Side-chain replacements in an antibody Fv against a Brevundimonas RelE/ParE family toxin

The surface this antibody covered was a mostly helical face of a type II toxin-antitoxin system RelE/ParE family toxin from Brevundimonas, where hydrophobic side chains lay among charged ones. All structures here were computed, and every effect on binding is a prediction rather than a measurement.

Target sequence, possibly one domain of the protein: MTRVIWSAGARAELKKAYDYIAVENPAAAERTVARIEAAAEFVARRNIGRIGRRRGTFEKSVIGTRYILIYTRDEGLGETRIVTVLHSSRDYGR

Starting Fv: VH: EVQLVESGGGLIQPGGSLRLSCAASGLTLSKSKMHWVRQAPGKGLEWVSVLLGQTLIYYADSVKGRFTISRNNSKNTLYLQMNSLRAEDTAIYYCARQDGTNLDSWGQGTLVTVSS VL: DIQMTQSPSSVSASVGDRVTITCRASQGIENALAWYQQKPGKAPQLLIYAASSLQSGVPPRFSGSGSGTDFTLTITSLQPEDFASYYCQQNREISRLTFGGGTKVEIK

Backbone model:
């Protein structure tokens, strides 16, 4: 079990996602961010993400959204760092 | 029962700093949407800042760059760090919990007075 | 920003009177409008959410109506405990909430 740390980049991506969705559907924006945050807590408890495309990272698709968590784990520090959040419309298997 | 208790207000000179605290009980701050709202003496309510769950933080333009909202999950306490204080920041500061889309629980407020 | 224009700024009334307070949004907010009551020296309390839904424990003499841009709070028979200030608030944009300027309901 590790502590979740959100990088500045990951927070910025979540803010972009929220702001974009909320223009048309504030409730959907809230649900999407809540699911992404819950997925981060889940991978912090159990590292079930797959090995990421970038060296040293893991990836976890966020169920019910079009987003993927990119994260690292430091077992020595007991930390799970969310490096960024990607929209699956890129070449991440949309 | 949800209870929110603000503290840390006081008299400060312009340019000074204060940190407000909002101790919460009956809710888990790490899963909550929390706001700071202020009210200048004899004036209306003015929204200041929100912490939406774990990550999302927004500020009113009037405080952006000077105020920082944060929390300590182990103490179940919300904070507002206020730097570069100005006379127009004089107000009662409330913390409030958002349930759904509404501010359904409010603290009693703490007074911040910025005066020479 | 969604600006909220509230009127009147104050009203003098007697116990038993009907009081109407209006609130206009600068753009459509559907039903994303809340009303708050603030008694002197106290924190605000939620009265009405979603434009017309009463918060638990709020007396039925309070009612809200409207959608889109024009909203109304009505107190059908003013009681002594209703002398307070009232604020509307849009929550269409929860990342930037805005309040109306307030209406002070005073005893005549």
């Amino acid at each position: 079990m590790t502590r979740v740390i959100w990088s500045a980049g990951a927070r910025a991506e979540l803010k972009k996602a929220y702001d974009y969705i909320a223009v048309e559907n504030p409730a959907a924006a809230e649900r999407t961010v809540a699911r992404i945050e819950a997925a981060a807590e889940f991978v912090a408890r159990r590292n079930i993400g797959r090995i990421g495309r970038r060296r040293g990272t893991f990836e976890k698709s966020v169920i019910g959204t079009r987003y993927i968590l990119i994260y690292t784990r430091d077992e020595g520090l007991g930390e799970t760092r969310i490096v960024t959040v990607l929209h699956s419309s890129r070449d991440y298997g949309r | 029962e949800v209870q929110l208790v603000e503290s840390g207000g006081g008299l400060i000179q312009p340019g000074g700093s204060l940190r407000l605290s909002c101790a919460a009980s009956g809710l888990t701050l790490s899963k909550s949407k929390m706001h700071w709202v202020r009210q200048a003496p004899g004036k209306g309510l003015e929204w200041v800042s929100v912490l939406l769950g774990q990550t999302l933080i927004y500020y009113a333009d009037s405080v952006k760059g000077r105020f920082t909202i944060s929390r300590n999950n182990s103490k179940n306490t919300l904070y507002l760090q206020m730097n570069s204080l100005r006379a127009e920041d004089t107000a009662i500061y409330y913390c409030a919990r958002q349930d759904g889309t509404n501010l359904d629980s409010w603290g009693q407020g703490t007074l911040v007075t910025v005066s020479s | 920003d969604i600006q909220m224009t509230q009127s009147p700024s104050s009203v003098s009334a007697s116990v038993g009177d009907r009081v109407t307070i209006t609130c206009r949004a600068s753009q459509g907010i559907e039903n994303a409008l809340a009303w708050y009551q603030q008694k002197p020296g106290k924190a605000p309390q939620l009265l009405i959410y979603a434009a017309s839904s009463l918060q638990s424990g709020v007396p039925p003499r309070f009612s809200g109506s409207g959608s889109g841009t024009d909203f109304t709070l009505t107190i059908t028979s003013l009681q002594p405990e209703d002398f307070a200030s009232y604020y509307c608030q849009q929550n269409r944009e929860i990342s930037r909430l805005t309040f109306g300027g307030g209406t002070k309901v005073e005893i005549k």

Antibody residues carry HC or LC for heavy or light chain, numbered sequentially along each chain, and residues without a prefix are the target's. At the start, CDR-H2 lay across Trp6, Leu14, Lys15, Tyr18, Val33 and Glu37, reaching Asp19 and Glu41 as well. CDR-H1 paired with Glu30, and CDR-L3 covered the region from Tyr18 to Glu30. Each design was built on, and compared with, the best one so far, called the incumbent.

The first replacement was HC T55D in CDR-H2. The threonine had packed against Trp6, Leu14 and Glu37, with side-chain and backbone hydrogen bonding to Glu37. The change was predicted to be strongly deleterious, and no reliable binding pose emerged. A carboxylate here would probably be both partly buried and repelled by Glu37.

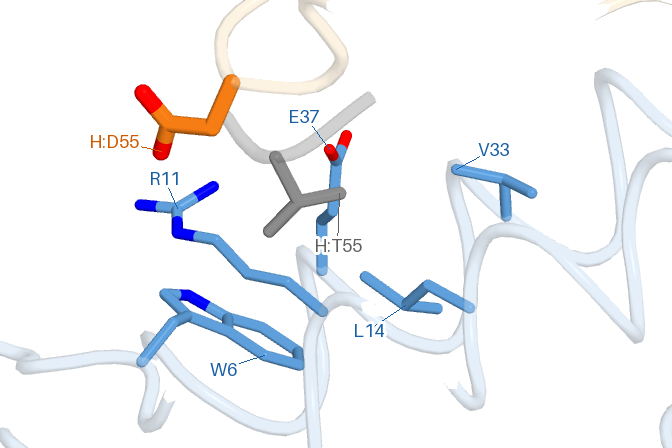
HC T55D near Trp6, Leu14 and Glu37, with the old side chain gray, the new one orange and target residues blue. Each close-up shows one of several predicted models, with close polar atoms joined by dashes; the text follows the consensus of the predictions, so the two can differ.

The next design combined HC S30R/Q54L with LC I94P. HC Ser30 in CDR-H1 had no steady contact, HC Gln54 hydrogen-bonded to Trp6 and Glu41, and LC Ile94 in CDR-L3 rested on Tyr18 and Glu30. It ranked better and became the incumbent. HC Arg30 formed a salt bridge with Glu41, HC Leu54 kept the glutamine's packing on Glu37 and Glu41 and its backbone bond to Glu37, and LC Pro94 lay against Pro26. The new charge pair plausibly helped, but no replacement was tested alone.

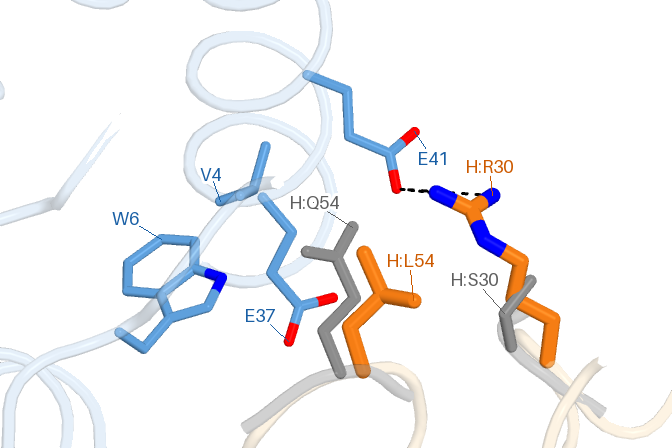
HC S30R/Q54L with Trp6, Glu37 and Glu41.

HC G53H/T55K came with LC R92W. HC Gly53 had only grazed Glu37, HC Thr55 sat among Trp6, Leu14 and Glu37, and LC Arg92 bonded to the backbone of Ala22 and Val23 while lying on Pro26. Predicted binding diminished sharply, and the complex could not be modelled with confidence. Crowding in CDR-H2 or loss of the arginine's bonds could each have been responsible.

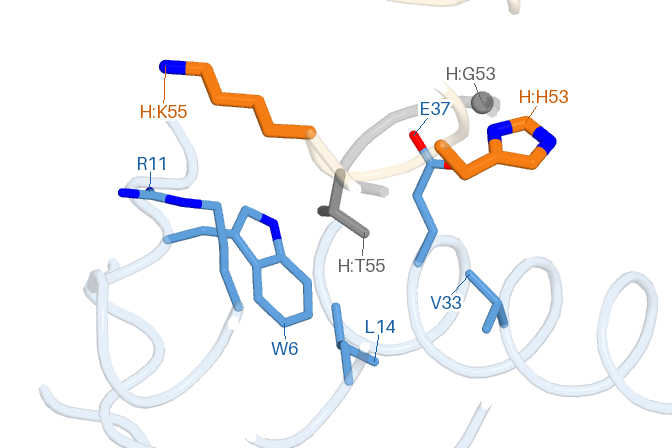
HC G53H/T55K with Trp6, Arg11, Leu14, Val33 and Glu37.

HC L52N/Y58T was tried with LC R92K. HC Leu52 had packed on Tyr18, HC Tyr58 had lain against Lys15 and Asp19 and hydrogen-bonded to the latter, and LC Arg92 held the backbone at Ala22 and Val23. This ranked far worse, with no dependable pose. Lysine preserves charge but cannot reproduce arginine's spread of hydrogen bonds, and both heavy-chain replacements removed nonpolar surface, so the cause may have been shared.

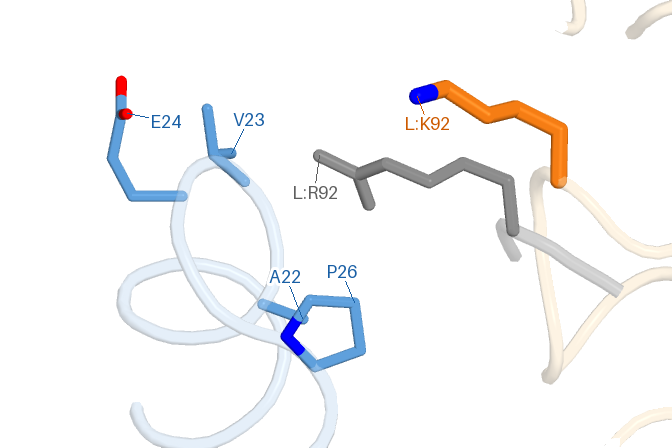
LC R92K beside Ala22, Val23, Glu24 and Pro26.

In HC G53D/L54M, the residues replaced were the glycine skirting Glu37 and the leucine resting on Glu37 and Glu41. The pair was predicted to destabilize the complex severely, leaving its geometry uncertain. Methionine is a fairly conservative substitute for leucine, so an aspartate next to Glu37 was the likelier, though unproven, cause.

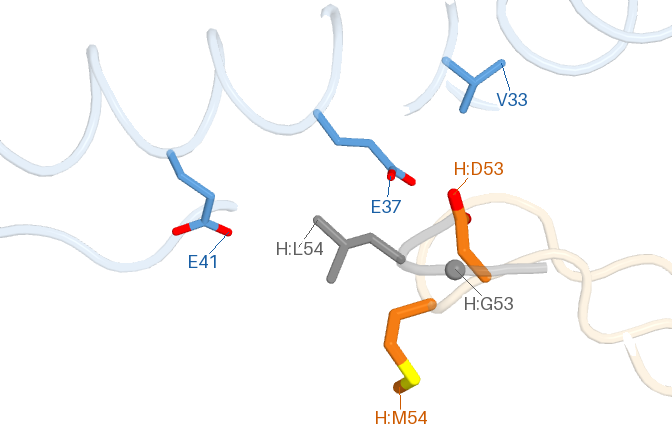
HC G53D/L54M near Val33, Glu37 and Glu41.

HC T55V/I57E exchanged the threonine that hydrogen-bonded to Glu37 and an isoleucine that just brushed Lys15. The design was predicted to be beneficial and took over as incumbent. HC Val55 packed on Trp6 and Arg11, while HC Glu57 remained only marginally in touch with Lys15. Valine has threonine's shape without the hydroxyl, which may suit the tryptophan, and the glutamate may have added longer-range attraction to Lys15. Their contributions could not be separated.

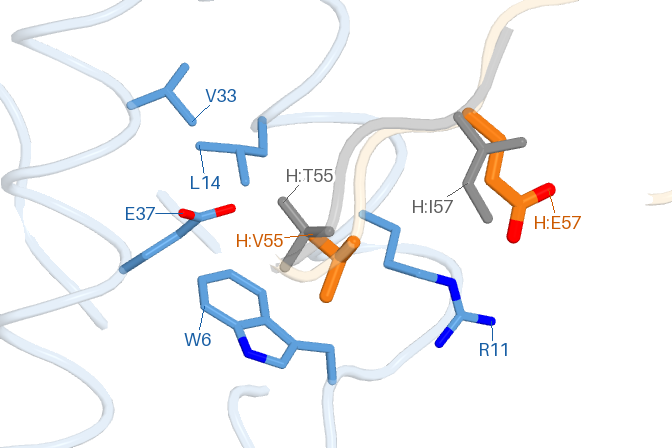
HC T55V/I57E with Trp6, Arg11, Leu14 and Glu37.

Then came HC V55I/Y58F with LC P94V. HC Val55 had touched Trp6 and Arg11, HC Tyr58 had packed on Lys15 and bonded to Asp19, and LC Pro94 had met Pro26. Affinity was expected to fall substantially. HC Ile55 reached Leu14 and HC Phe58 reached Tyr18, but the Asp19 bond was gone and LC Val94 only skimmed Tyr18 and Glu30. The extra packing apparently did not make up for losses such as the tyrosine hydroxyl.

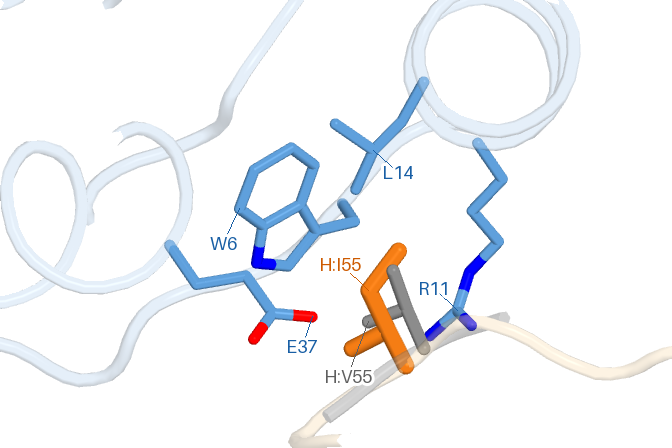
HC V55I among Trp6, Arg11, Leu14 and Glu37.

HC K33H/L52D was joined by LC S95V. HC Lys33 in CDR-H1 had formed a salt bridge with Glu30, HC Leu52 lay on Tyr18, and LC Ser95 scarcely reached that ring. The combination was predicted to be highly deleterious and gave no trustworthy pose. Trading a lysine for a mostly neutral histidine while adding an aspartate probably made a poor match for Glu30 and Tyr18.

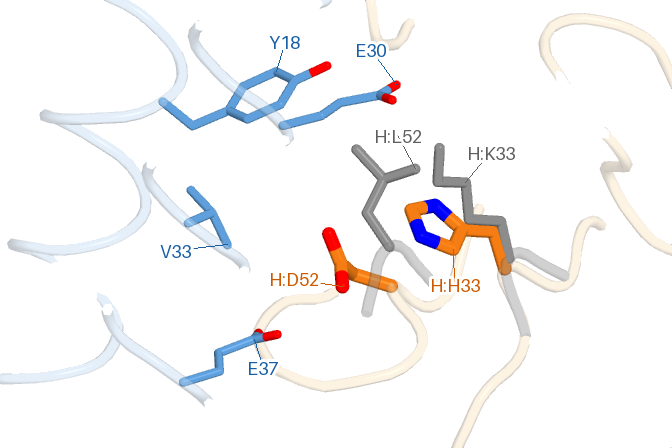
HC K33H/L52D laid onto the earlier design's pose, with Tyr18, Glu30, Val33 and Glu37.

LC N91T altered a CDR-L3 residue with no consistent target contact. It was predicted to be neutral, and the incumbent stayed. The threonine did not engage the target either, which likely explains the indifference.

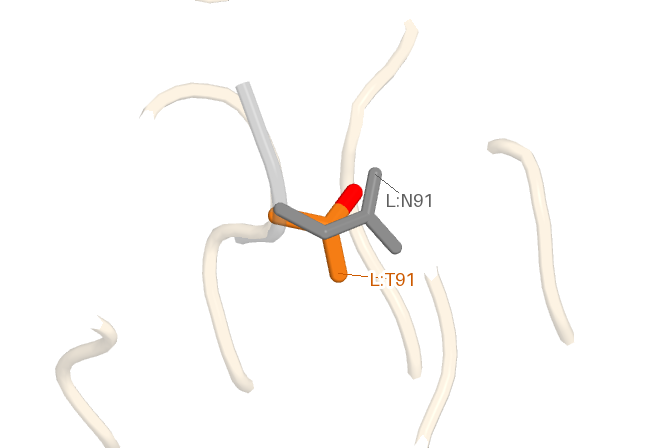
LC N91T, with no target residue close enough to be drawn.

HC G53S gave a side chain to the glycine at the edge of Glu37. This was predicted to boost binding, and the design became the incumbent. The serine hydrogen-bonded to Glu37, and HC Val55 now packed on that glutamate too. As a lone replacement, it was good evidence that a small, uncharged donor suited the spot.

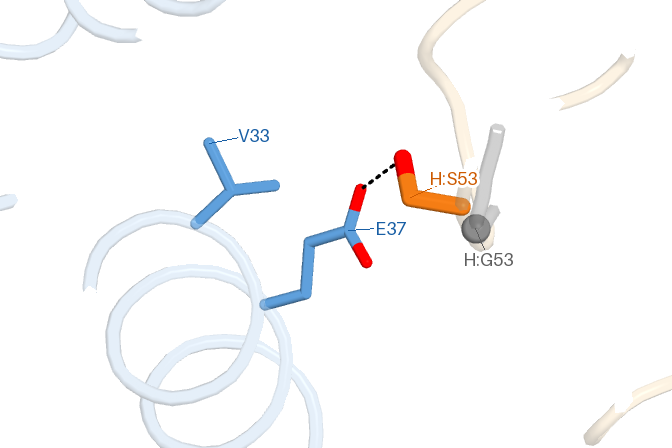
HC G53S next to Val33 and Glu37.

LC R92V removed the arginine that, in this incumbent, bonded to the Val23 backbone and lay on Pro26. The design ranked worse. Valine hardly reached Pro26, and LC Pro94 lost its packing there as well. The arginine's length and hydrogen-bond donors seemed to secure this end of the interface.

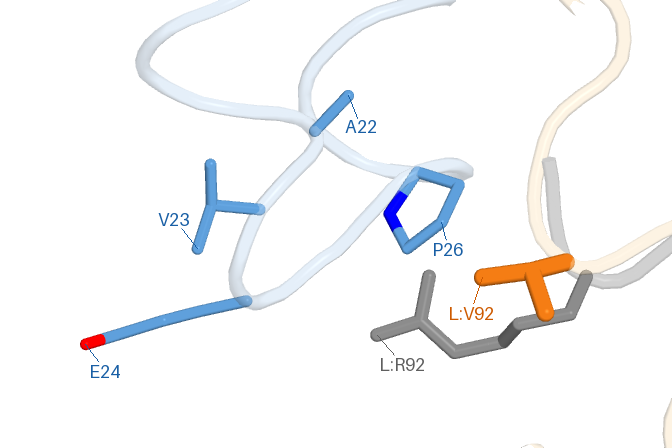
LC R92V beside Ala22, Val23, Glu24 and Pro26.

HC L54F/L56V replaced the leucine on Glu37 and the leucine nestled among Leu14, Lys15, Tyr18 and Val33. A large reduction in affinity was predicted. HC Phe54 packed on Trp6 instead of Glu37, and HC Val56 retained only Leu14 and Val33. HC Tyr58 gained Tyr18, but HC Val55 lost its backbone bond to Arg11. Valine was probably too short to fill the hydrophobic patch, although the phenylalanine may also have disturbed the loop.

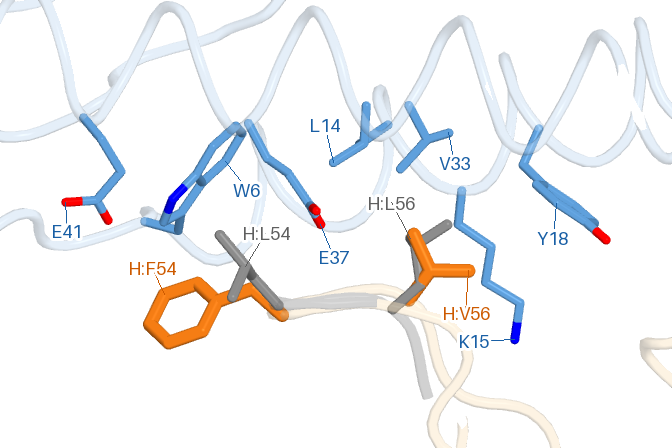
HC L54F/L56V with Trp6, Leu14, Lys15, Tyr18, Val33 and Glu37.

HC Y58T, now on its own, replaced the tyrosine that lay along Lys15 and bonded to Asp19. It was predicted to destabilize the complex markedly. Threonine still touched Lys15, but the Asp19 bond disappeared, as did the packing of HC Val55 on Arg11. A hydroxyl evidently needed the ring's reach to be useful here. This loss may also have contributed to the earlier result with phenylalanine.

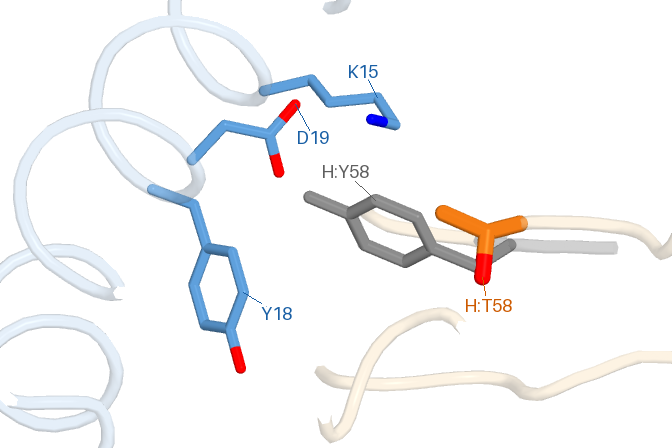
HC Y58T with Lys15, Tyr18 and Asp19.

LC S95A took the hydroxyl from a serine on the fringe of Tyr18. The ranking was essentially unchanged, so the incumbent was kept. Alanine made the same glancing contact, suggesting that the hydroxyl contributed little.

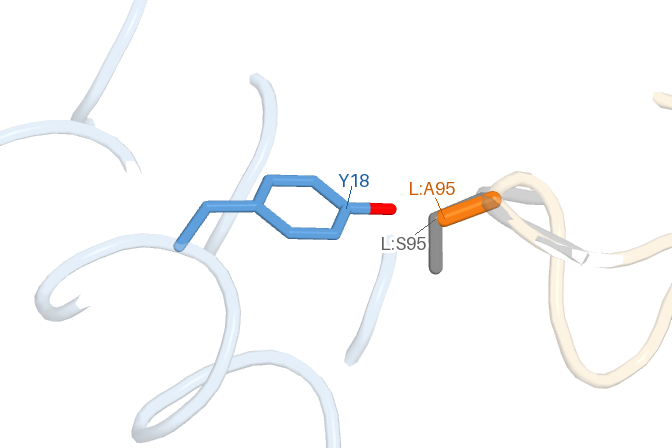
LC S95A near Tyr18.

With LC P94S, the proline resting on Pro26 gave way to a small polar residue. The predicted effect was neutral and the proline was retained. The serine hydrogen-bonded to Glu30, LC Glu93 met Pro26, and both HC Tyr58 and LC Ser95 packed on Tyr18, while HC Lys33 lost its packing on Glu30. The added contacts brought no net gain, perhaps because the loop gave up proline's rigidity.

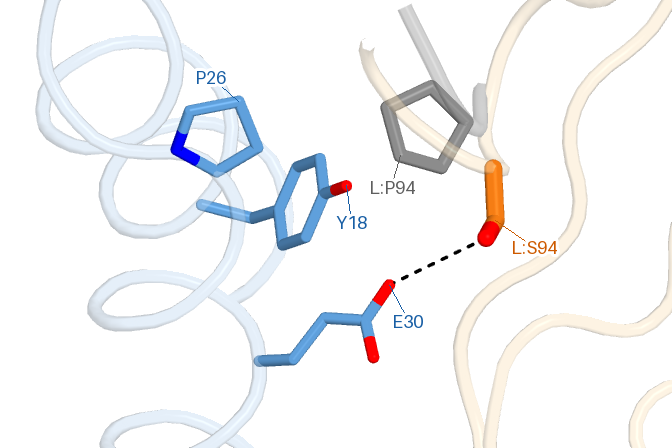
LC P94S with Tyr18, Pro26 and Glu30.

HC L52I/V55A/Y58E changed the leucine on Tyr18, the valine now set among Trp6, Arg11, Leu14 and Glu37, and the tyrosine bonded to Asp19. It ranked far below the incumbent. HC Ile52 kept Tyr18, but HC Ala55 packed only on Trp6, though its backbone bonds survived. HC Glu58 formed a salt bridge with Lys15 without the Asp19 bond, and LC Arg92 stopped packing on Pro26. An exposed charge pair was presumably poor compensation for the tyrosine and the lost packing.

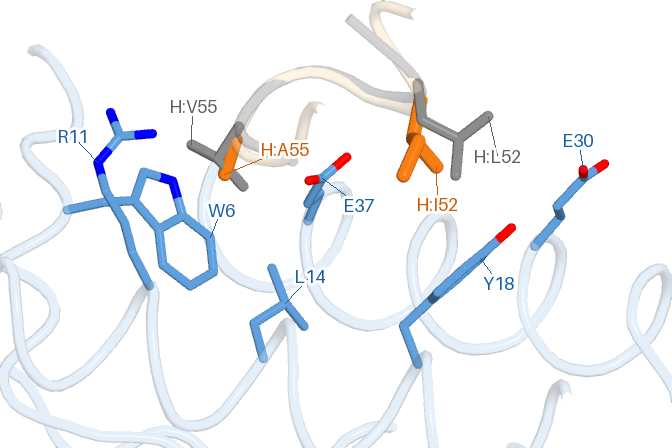
HC L52I/V55A with Trp6, Arg11, Leu14, Tyr18, Glu30 and Glu37.

HC S53L put a larger, nonpolar side chain in place of the serine bonded to Glu37. It was predicted to diminish binding. The leucine packed on Glu30 and Val33, and HC Glu57 gained a backbone bond to Lys15, but the serine's hydrogen bond and the packing of HC Val55 on Glu37 were lost. Close polar contact with Glu37 appeared to matter more than added bulk.

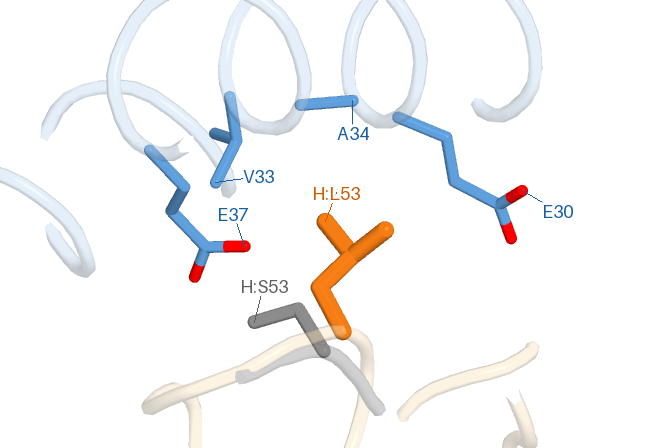
HC S53L near Glu30, Val33, Ala34 and Glu37.

The best design overall carried HC S30R/G53S/Q54L/T55V/I57E and LC I94P. It ranked far better than the start, and its interface was predicted with confidence.

Final Fv: VH: EVQLVESGGGLIQPGGSLRLSCAASGLTLRKSKMHWVRQAPGKGLEWVSVLLSLVLEYYADSVKGRFTISRNNSKNTLYLQMNSLRAEDTAIYYCARQDGTNLDSWGQGTLVTVSS VL: DIQMTQSPSSVSASVGDRVTITCRASQGIENALAWYQQKPGKAPQLLIYAASSLQSGVPPRFSGSGSGTDFTLTITSLQPEDFASYYCQQNREPSRLTFGGGTKVEIK

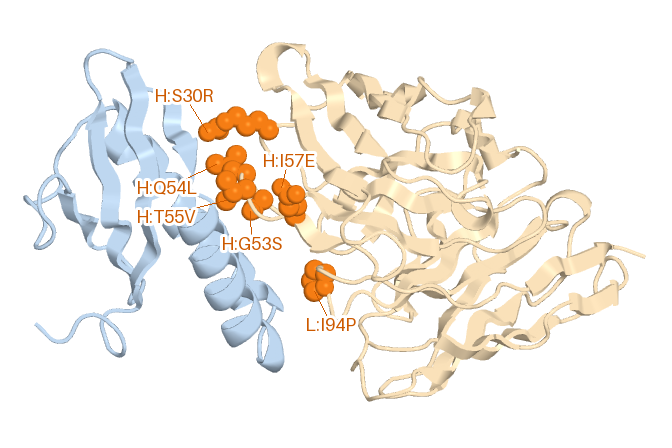
The final complex, with the target pale blue, the binder pale orange and side chains that differ from the start as orange spheres.

For this target, the predictions favored an interface carried by CDR-H2, with medium-sized aliphatic residues on the hydrophobic patch: HC Leu52 on Tyr18, HC Leu54 beside Glu37, HC Val55 against Trp6, and HC Leu56 among Leu14, Tyr18 and Val33. Support for those choices came from combined replacements, as it did for the positive charges of HC Arg30 and HC Lys33 opposite Glu41 and Glu30. Single replacements gave firmer support for a small hydrogen-bond donor at HC 53 facing Glu37, tyrosine at HC 58 reaching Asp19, and arginine at LC 92 reaching the Val23 backbone. LC 91, 94 and 95 tolerated the small residues tried there singly.

The predictions argued against acidic side chains close to Glu37, most clearly at HC 55, against bulk at HC 53, and against shortening HC 58, LC 92 or probably HC 56. They also discouraged giving up a well-placed hydrogen bond merely to gain packing or an exposed salt bridge.